The target is YlbF, a cell fate regulator of the YheA/YmcA/DUF963 family from Halanaerobacter jeridensis. The site is a mostly helical surface where hydrophobic side chains lie among many glutamines and some charged residues. The binder is a 113-residue nanobody.

Target sequence: MSLEAKAENLADAIANSSEFEELKDAEAKLEENEEAQSIMQKFQSKQQQVQMMQQTGQEIDEDVKEELQSLRSEMQDNDVISELMSKQQEFNKIMEEVNNVLSTAIQGEEEDCGHDHGGCAGGCC

Starting nanobody: EVQLVESGGGVVQPGGSLRLSCVASRIEFPPLTMAWYRQTPGNQRDWLATISLFGLTSYADSVKGRFTVSRDNAKNTVYLQMNSLRPEDTALYYCRDEILDYWGQGTLVTVSS

Here is the predicted structure of the unmutated complex.
Amino acid sequence: MSLEAKAENLADAIANSSEFEELKDAEAKLEENEEAQSIMQKFQSKQQQVQMMQQTGQEIDEDVKEELQSLRSEMQDNDVISELMSKQQEFNKIMEEVNNVLSTAIQGEEEDCGHDHGGCAGGCC
Amino acid sequence: EVQLVESGGGVVQPGGSLRLSCVASRIEFPPLTMAWYRQTPGNQRDWLATISLFGLTSYADSVKGRFTVSRDNAKNTVYLQMNSLRPEDTALYYCRDEILDYWGQGTLVTVSS
């Protein structure tokens, strides 16, 4: 079996996992829920303000911090968003396991890519 | 209260790479907005990169293209991948929860030539 065929088998296993299916279901529920979409859009907009403040060297305003804390509470109280976050975390756990297997097989945790451990341990360039 | 611990610092040659980690503990909800800063003696901490809860990233011009921030919410960990390191990147590196205003203790990066 070719390397490409084995990679397709891995992709199929990921795509057929319950964790991926549940994540996709949670995303679909978000797309159908106007309240959840509104909360997510406000959070995204406020995060973009943080980005602008930091890139211009500004400190983040206390009002912006308070709004983000309020949005955090709204996200925690919204069942659709809370479910999405939970399913995302479970899927990320599966993907981290896959990445660890690949990284260990290719790079080894004790071995440098010609440097003193810095650039090649897990997540290597 | 949130507790942040950085790790992964060390000594590296110019052109080298390092990956820093920041583990958040004593939390009930993943941090909303996490950032990396660095500080040289006698100076203020300089902002480097920010990552939001859902992965929106931003970078200071000085590190754009060389540094990449990422996060693993299952481990409550934020990473900073630093590539093409230069002597001027030598600093104490901190992670920060931008919303709750908590800082880690820092991890030292030395780029020696």

All structures and outcomes here come from computation, and none from experiment. Numbering runs sequentially along each chain rather than following an antibody scheme. Every replacement is made in the binder, and each trial is compared with the template, the best design up to that point.

What does Thr33→Phe do in CDR1? Predicted binding is greatly improved, and this variant becomes the template. The threonine made a hydrogen bond to the target's Gln47, whereas the ring packs against that glutamine and the target's Phe43, Val50 and Leu68. The binder's Ser52 takes over the hydrogen bond. The likely lesson is that a small polar residue had left a hydrophobic patch uncovered.

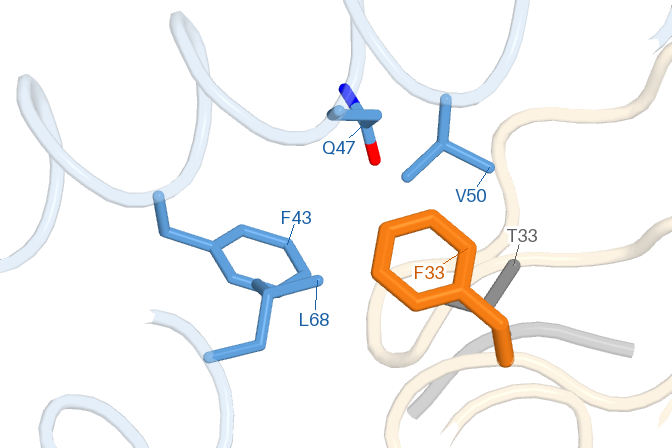
Thr33→Phe beside target Phe43, Gln47, Val50 and Leu68, with the old side chain gray, the new one orange and the target's residues blue. Throughout, dashed lines are the polar contacts of just the one model drawn; only those that persist from model to model count as bonds in the text.

How does Ser58→Thr + Asp101→Trp fare? It scores far below the template. Before the change, Ser58 in CDR2 rests on the target's Gln51, and Asp101 in CDR3 only grazes the target's Lys65. Afterwards the model cannot place the nanobody with confidence, so there are no new contacts to explain the result.

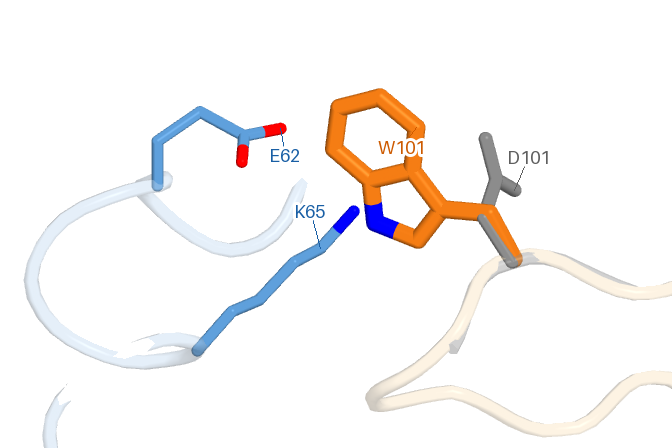
Asp101→Trp, laid onto the earlier design's pose, with target Glu62 and Lys65.

What about Leu56→Asn + Ile99→Val? Predicted binding is essentially unchanged. In CDR2, Asn56 keeps the leucine's contact with the target's Gln47 and adds a hydrogen bond to Gln51. In CDR3, the shorter Val99 lets go of the target's Lys65 but stays on Leu68 and Gln69, making a backbone hydrogen bond to the latter. The new bonds bring no net benefit, and neither replacement is kept.

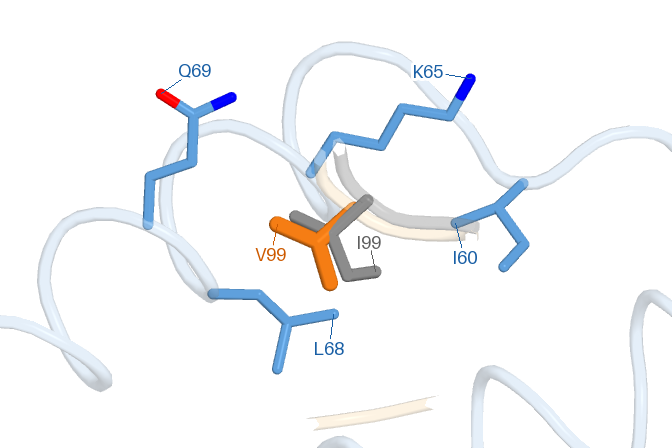
Ile99→Val with target Ile60, Lys65, Leu68 and Gln69.

Where does Ser58→Thr + Asp101→Asn land? It scores about level with the template. In a shifted pose, Thr58 hydrogen-bonds to the target's Gln51 and also touches Gln55, while Asn101 has no lasting partner. Since the threonine is tolerated here, the earlier large loss probably came from the bulky tryptophan at 101.

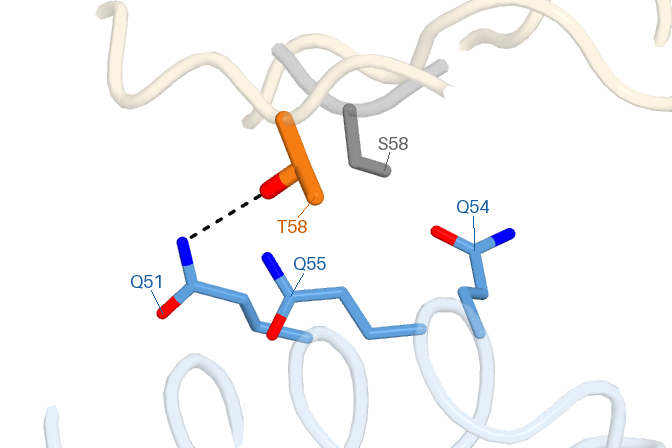
Ser58→Thr with target Gln51, Gln54 and Gln55.

What follows from Leu32→Asp + Thr50→Asn? The result is a large predicted loss, with no reliable pose. Leu32 in CDR1 had lain against the target's Phe43, Leu68 and Arg72, and Thr50 in CDR2 had hydrogen-bonded to the target's Gln54. Burying a carboxylate among hydrophobic groups is generally costly, which makes the aspartate a suspect, though the asparagine may share the blame.

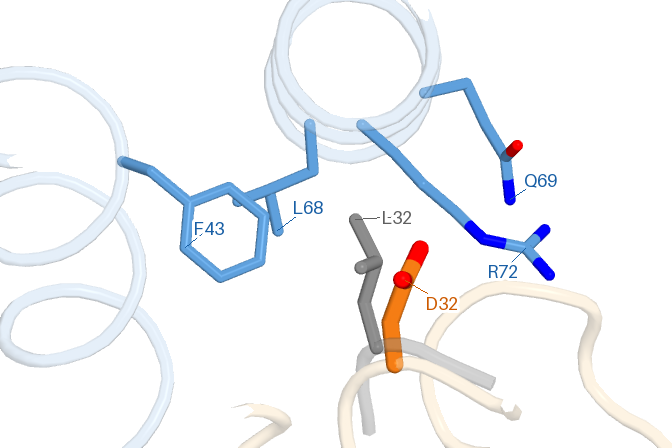
Leu32→Asp with target Phe43, Leu68, Gln69 and Arg72.

Does Ser58→Asn make a difference? Predicted affinity holds steady. Where serine simply leaned on the target's Gln51, asparagine hydrogen-bonds to that residue's backbone and to the target's Gln55. Such bonds may be worth little because these polar groups could bond just as well to water.

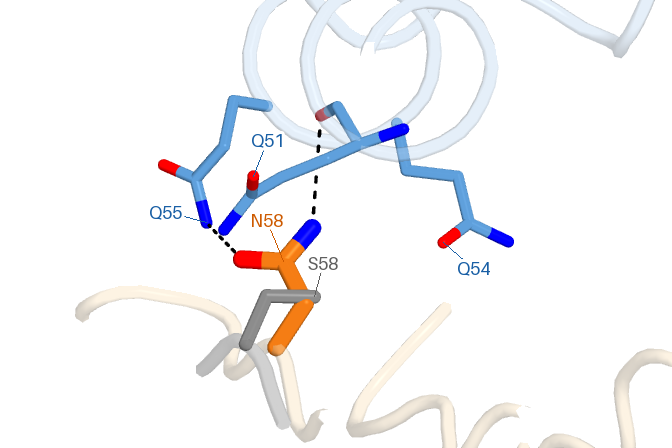
Ser58→Asn with target Gln51, Gln54 and Gln55.

How does Ser58→Thr + Ile99→Val compare? Neither a gain nor a loss is predicted. The pose moves, Thr58 bonds to the target's Gln51, and Val99 gives up the target's Lys65, which forms a salt bridge with the binder's Asp101. Both positions seem to accept conservative swaps, and the template still carries only Phe33 as a change.

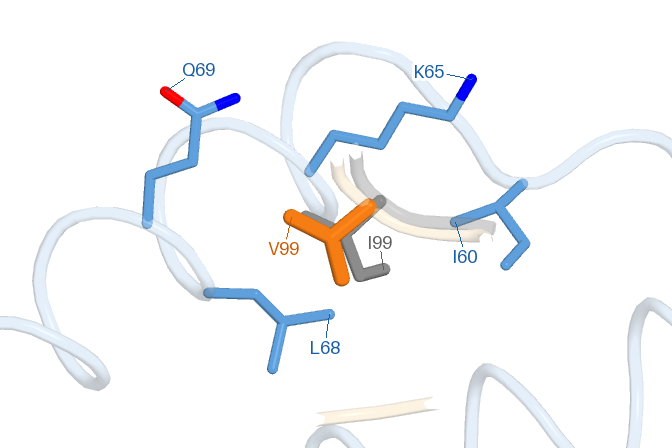
Ile99→Val with target Ile60, Lys65, Leu68 and Gln69.

What happens with Ser52→Thr + Leu53→Ile in CDR2? Predicted affinity rises, and both enter the template. Thr52 stays against the target's Gln47 without the serine's hydrogen bond, and Ile53 touches the target's Phe43 and Met85 as leucine did. The new contacts appear elsewhere as the pose shifts: the binder's Leu32 and Phe54 reach the target's Met75, and the backbone of the binder's Phe29 bonds to the target's Arg72. Perhaps these β-branched residues reseat the loop, but their contributions cannot be separated.

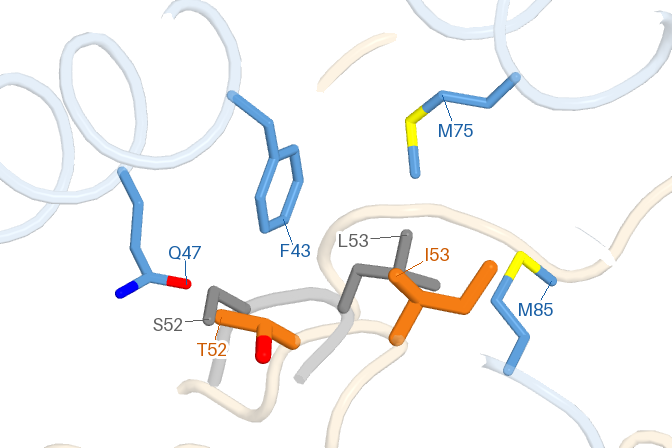
Ser52→Thr + Leu53→Ile with target Phe43, Gln47, Met75 and Met85.

And Ile99→Val by itself, on this template? Predicted binding stays about the same. Valine still packs against the target's Leu68 and Gln69, but loses the Lys65 contact and a backbone hydrogen bond to Gln69. Isoleucine's extra carbon seems to matter little.

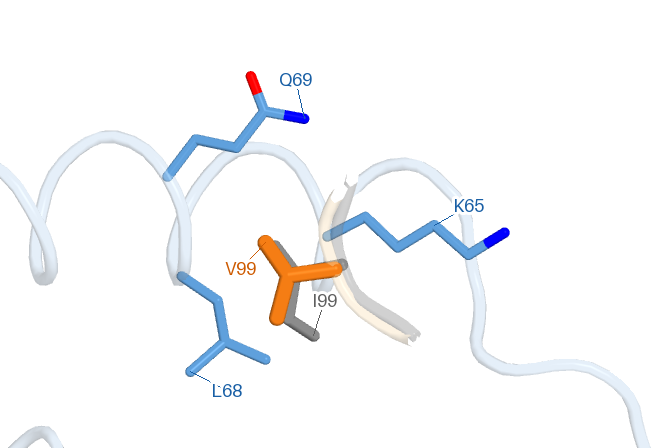
Ile99→Val with target Lys65, Leu68 and Gln69.

What comes of Phe33→Tyr + Phe54→Leu? This variant is far less likely to bind, by the model. Tyr33 retains the phenylalanine's partners and adds a hydrogen bond to the backbone of the target's Gln47. Phe54 in CDR2 had spread across the target's Met40, Phe43, Met75, Leu84, Met85 and Gln88, with a backbone bond to Asn92. In the altered pose, leucine reaches only Met40, Phe43 and Met85. An underfilled pocket is a plausible cause, although the tyrosine changes at the same time.

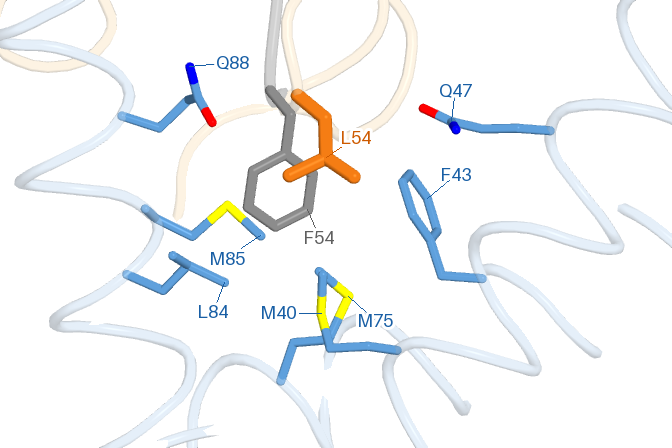
Phe54→Leu with target Met40, Phe43, Gln47, Met75, Leu84, Met85 and Gln88.

What is the effect of Ala35→Arg in CDR1? Predicted affinity falls sharply. Alanine scarcely meets the target's Gln54, while arginine packs on it and hydrogen-bonds to it. However, the pose moves, and the binder loses the bond from Thr50 to that glutamine, along with contacts from its Trp47 and Leu56 to the target's Gln55 and Gln47, respectively. The long, charged side chain apparently crowds its neighbours out.

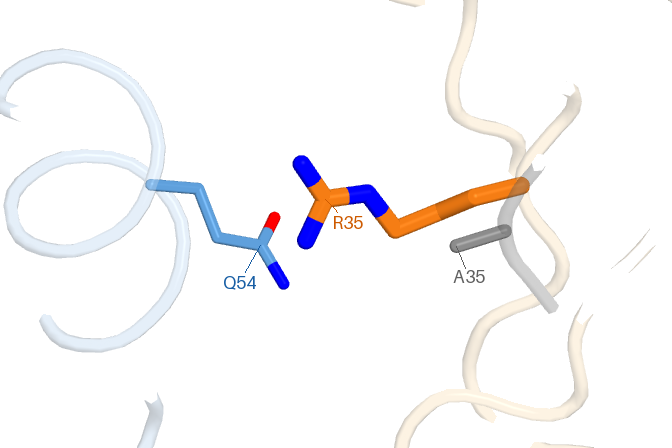
Ala35→Arg with target Gln54.

How does Leu32→Phe + Tyr59→His turn out? Predicted binding is reduced. His59 in CDR2 preserves the backbone hydrogen bond to the target's Gln55. Phe32 remains on the target's Phe43, Arg72 and Met75 but loses Leu68, and the shifted binder's Phe29 leaves the target's Met75. A rigid ring may fit here less well than leucine, though the histidine cannot be cleared.

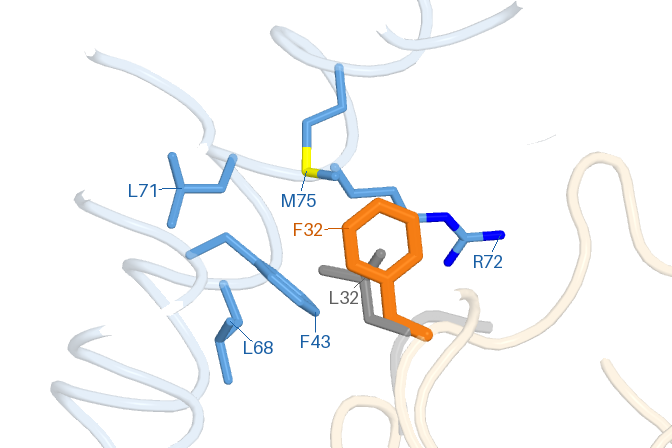
Leu32→Phe with target Phe43, Leu68, Leu71, Arg72 and Met75.

What does the model make of Phe33→Val + Glu98→Trp? It predicts a large loss. Val33 makes no stable contact with the patch that the ring covered. Trp98 in CDR3 keeps the target's Ile60 and reaches Val50, but forfeits the glutamate's hydrogen bond to Gln54. Either could hurt, yet the result fits the first trial: position 33 seems to need reach as well as hydrophobicity.

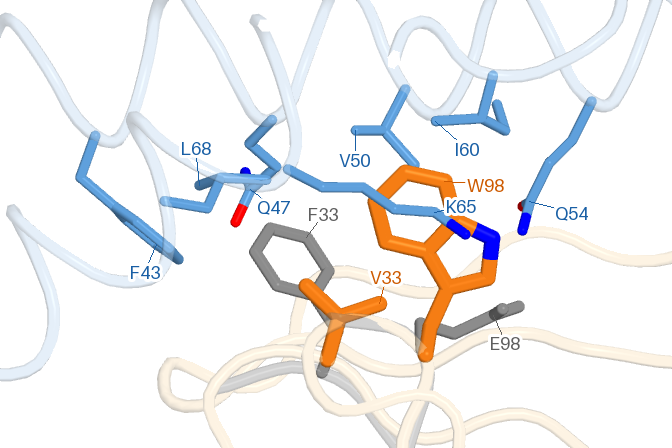
Phe33→Val + Glu98→Trp with target Phe43, Gln47, Val50, Gln54, Ile60, Lys65 and Leu68.

Where does Phe29→His + Asp101→Gln leave the design? It scores below the template. In CDR1, His29 holds on to the target's Arg72 and Gln76, but loses Met75, Met85 and the backbone bond to Arg72. Gln101 trades a salt bridge with the target's Lys65 for contact with Ile60, and the pose changes. A more polar ring probably suits the methionines less well, although the lost salt bridge may also count.

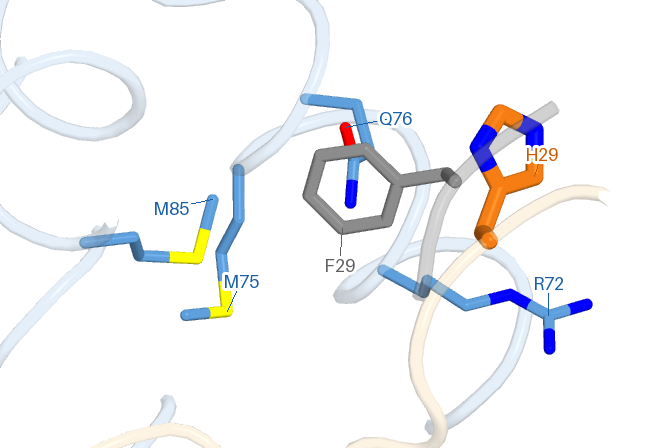
Phe29→His with target Arg72, Met75, Gln76 and Met85.

What does Thr52→Asn + Leu100→Asp bring? It brings a predicted gain, and the pair joins the template. Asn52 restores a hydrogen bond to the target's Gln47 and also packs against Phe43. In CDR3, Leu100 had merely rested on the target's Gln69, whereas aspartate hydrogen-bonds to it and forms a salt bridge with Arg72. The binder's Phe29 loses its backbone bond to that arginine. Both new side chains appear well matched to their polar partners, and neither can claim the credit alone.

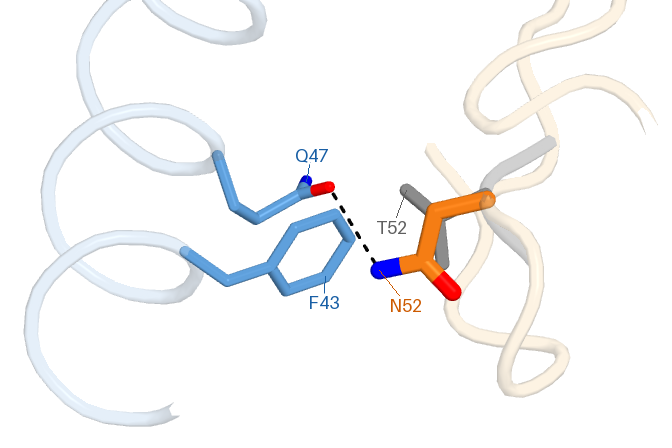
Thr52→Asn with target Phe43 and Gln47.

How about Phe54→Met + Ile99→Glu? Predicted affinity falls. As the pose shifts, Met54 keeps much of the pocket but loses the target's Met40 and Met75. Glu99 leaves the target's Lys65 and forms a salt bridge with Arg72, already the partner of the binder's Asp100. Poorer filling at 54 would echo the leucine variant, but placing adjacent acids in CDR3 could also carry a cost.

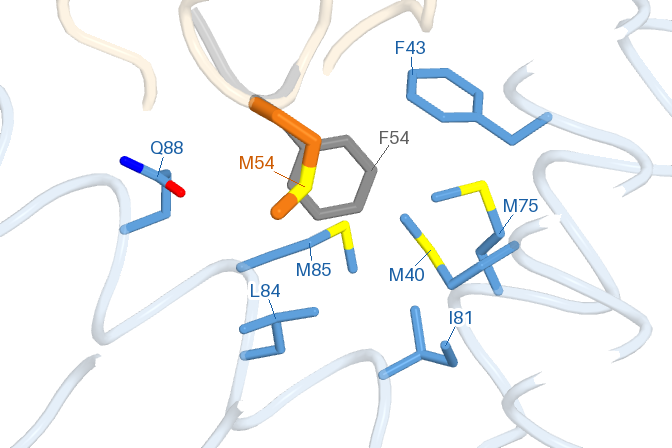
Phe54→Met with target Met40, Phe43, Met75, Ile81, Leu84, Met85 and Gln88.

What does Phe33→Tyr do on its own? Predicted binding is about unchanged, so phenylalanine stays. The ring covers the same target residues and adds a hydrogen bond to Gln47. Either aromatic seems to serve, which points to Leu54 as the cause of the earlier paired loss, albeit on a different template.

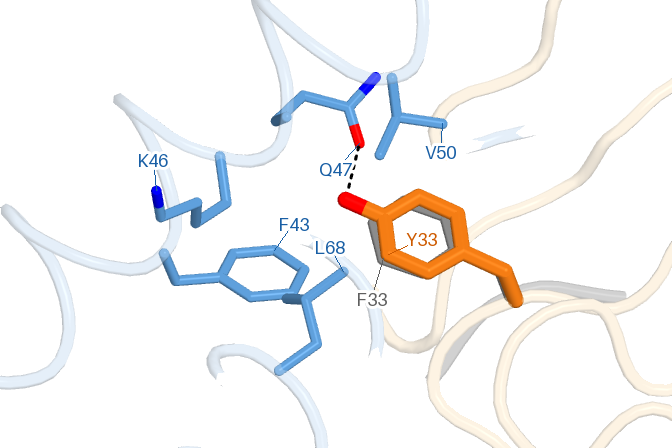
Phe33→Tyr with target Phe43, Lys46, Gln47, Val50 and Leu68.

What results from Ile53→Arg + Ser58→Asn? The variant is less likely to bind, by the model. Arg53 touches the target's Met85 as isoleucine did, and Asn58 adds hydrogen bonds to the target's Gln51 and Gln55. Meanwhile the binder's Phe54 loses its backbone bond to the target's Asn92. Because Asn58 was neutral on an earlier template, the arginine is the likelier culprit, bringing a charge to a hydrophobic spot.

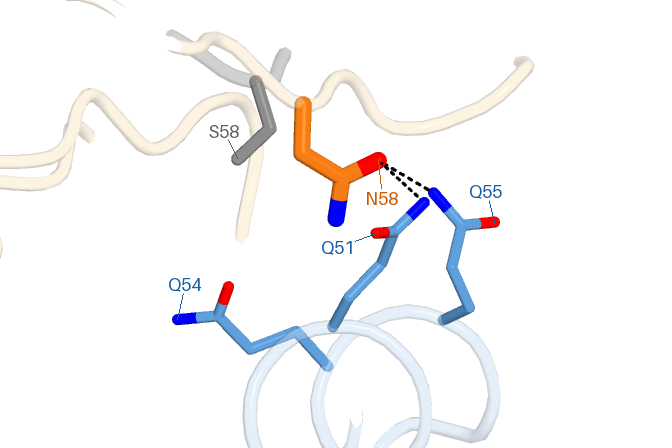
Ser58→Asn with target Gln51, Gln54 and Gln55.

The best design overall is therefore the template carrying Thr33→Phe + Ser52→Asn + Leu53→Ile + Leu100→Asp. It scores far above the starting nanobody, and its interface is modelled with confidence.

Final nanobody: EVQLVESGGGVVQPGGSLRLSCVASRIEFPPLFMAWYRQTPGNQRDWLATINIFGLTSYADSVKGRFTVSRDNAKNTVYLQMNSLRPEDTALYYCRDEIDDYWGQGTLVTVSS

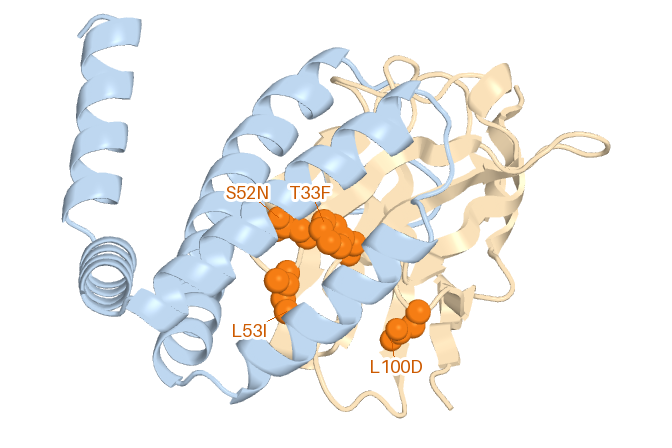
The whole final complex, with the target pale blue, the binder pale orange and the side chains that differ from the start as orange spheres.

So what does this target want from a binder? Above all, the predictions favor covering the hydrophobic surface around its Phe43. That means an aromatic ring at binder position 33 to reach the target's Val50 and Leu68, and phenylalanine at 54 for the pocket lined by the target's Met40, Met75, Leu84 and Met85. The binder's Phe29, Leu32 and Ile53 complete this core, while isoleucine or valine serves at 99.

Around the core, the predictions favor matched polar partners: the binder's Asn52 for the target's Gln47, its Thr50 and Glu98 for the target's Gln54, and its Asp100 for the target's Gln69 and Arg72. Extra hydrogen bonds from binder position 58 earn no predicted benefit. The changes to avoid are arginine at 35 and, on the less certain evidence of paired replacements, smaller or non-aromatic side chains at 33 and 54, charge at 32 or 53, and tryptophan at 101.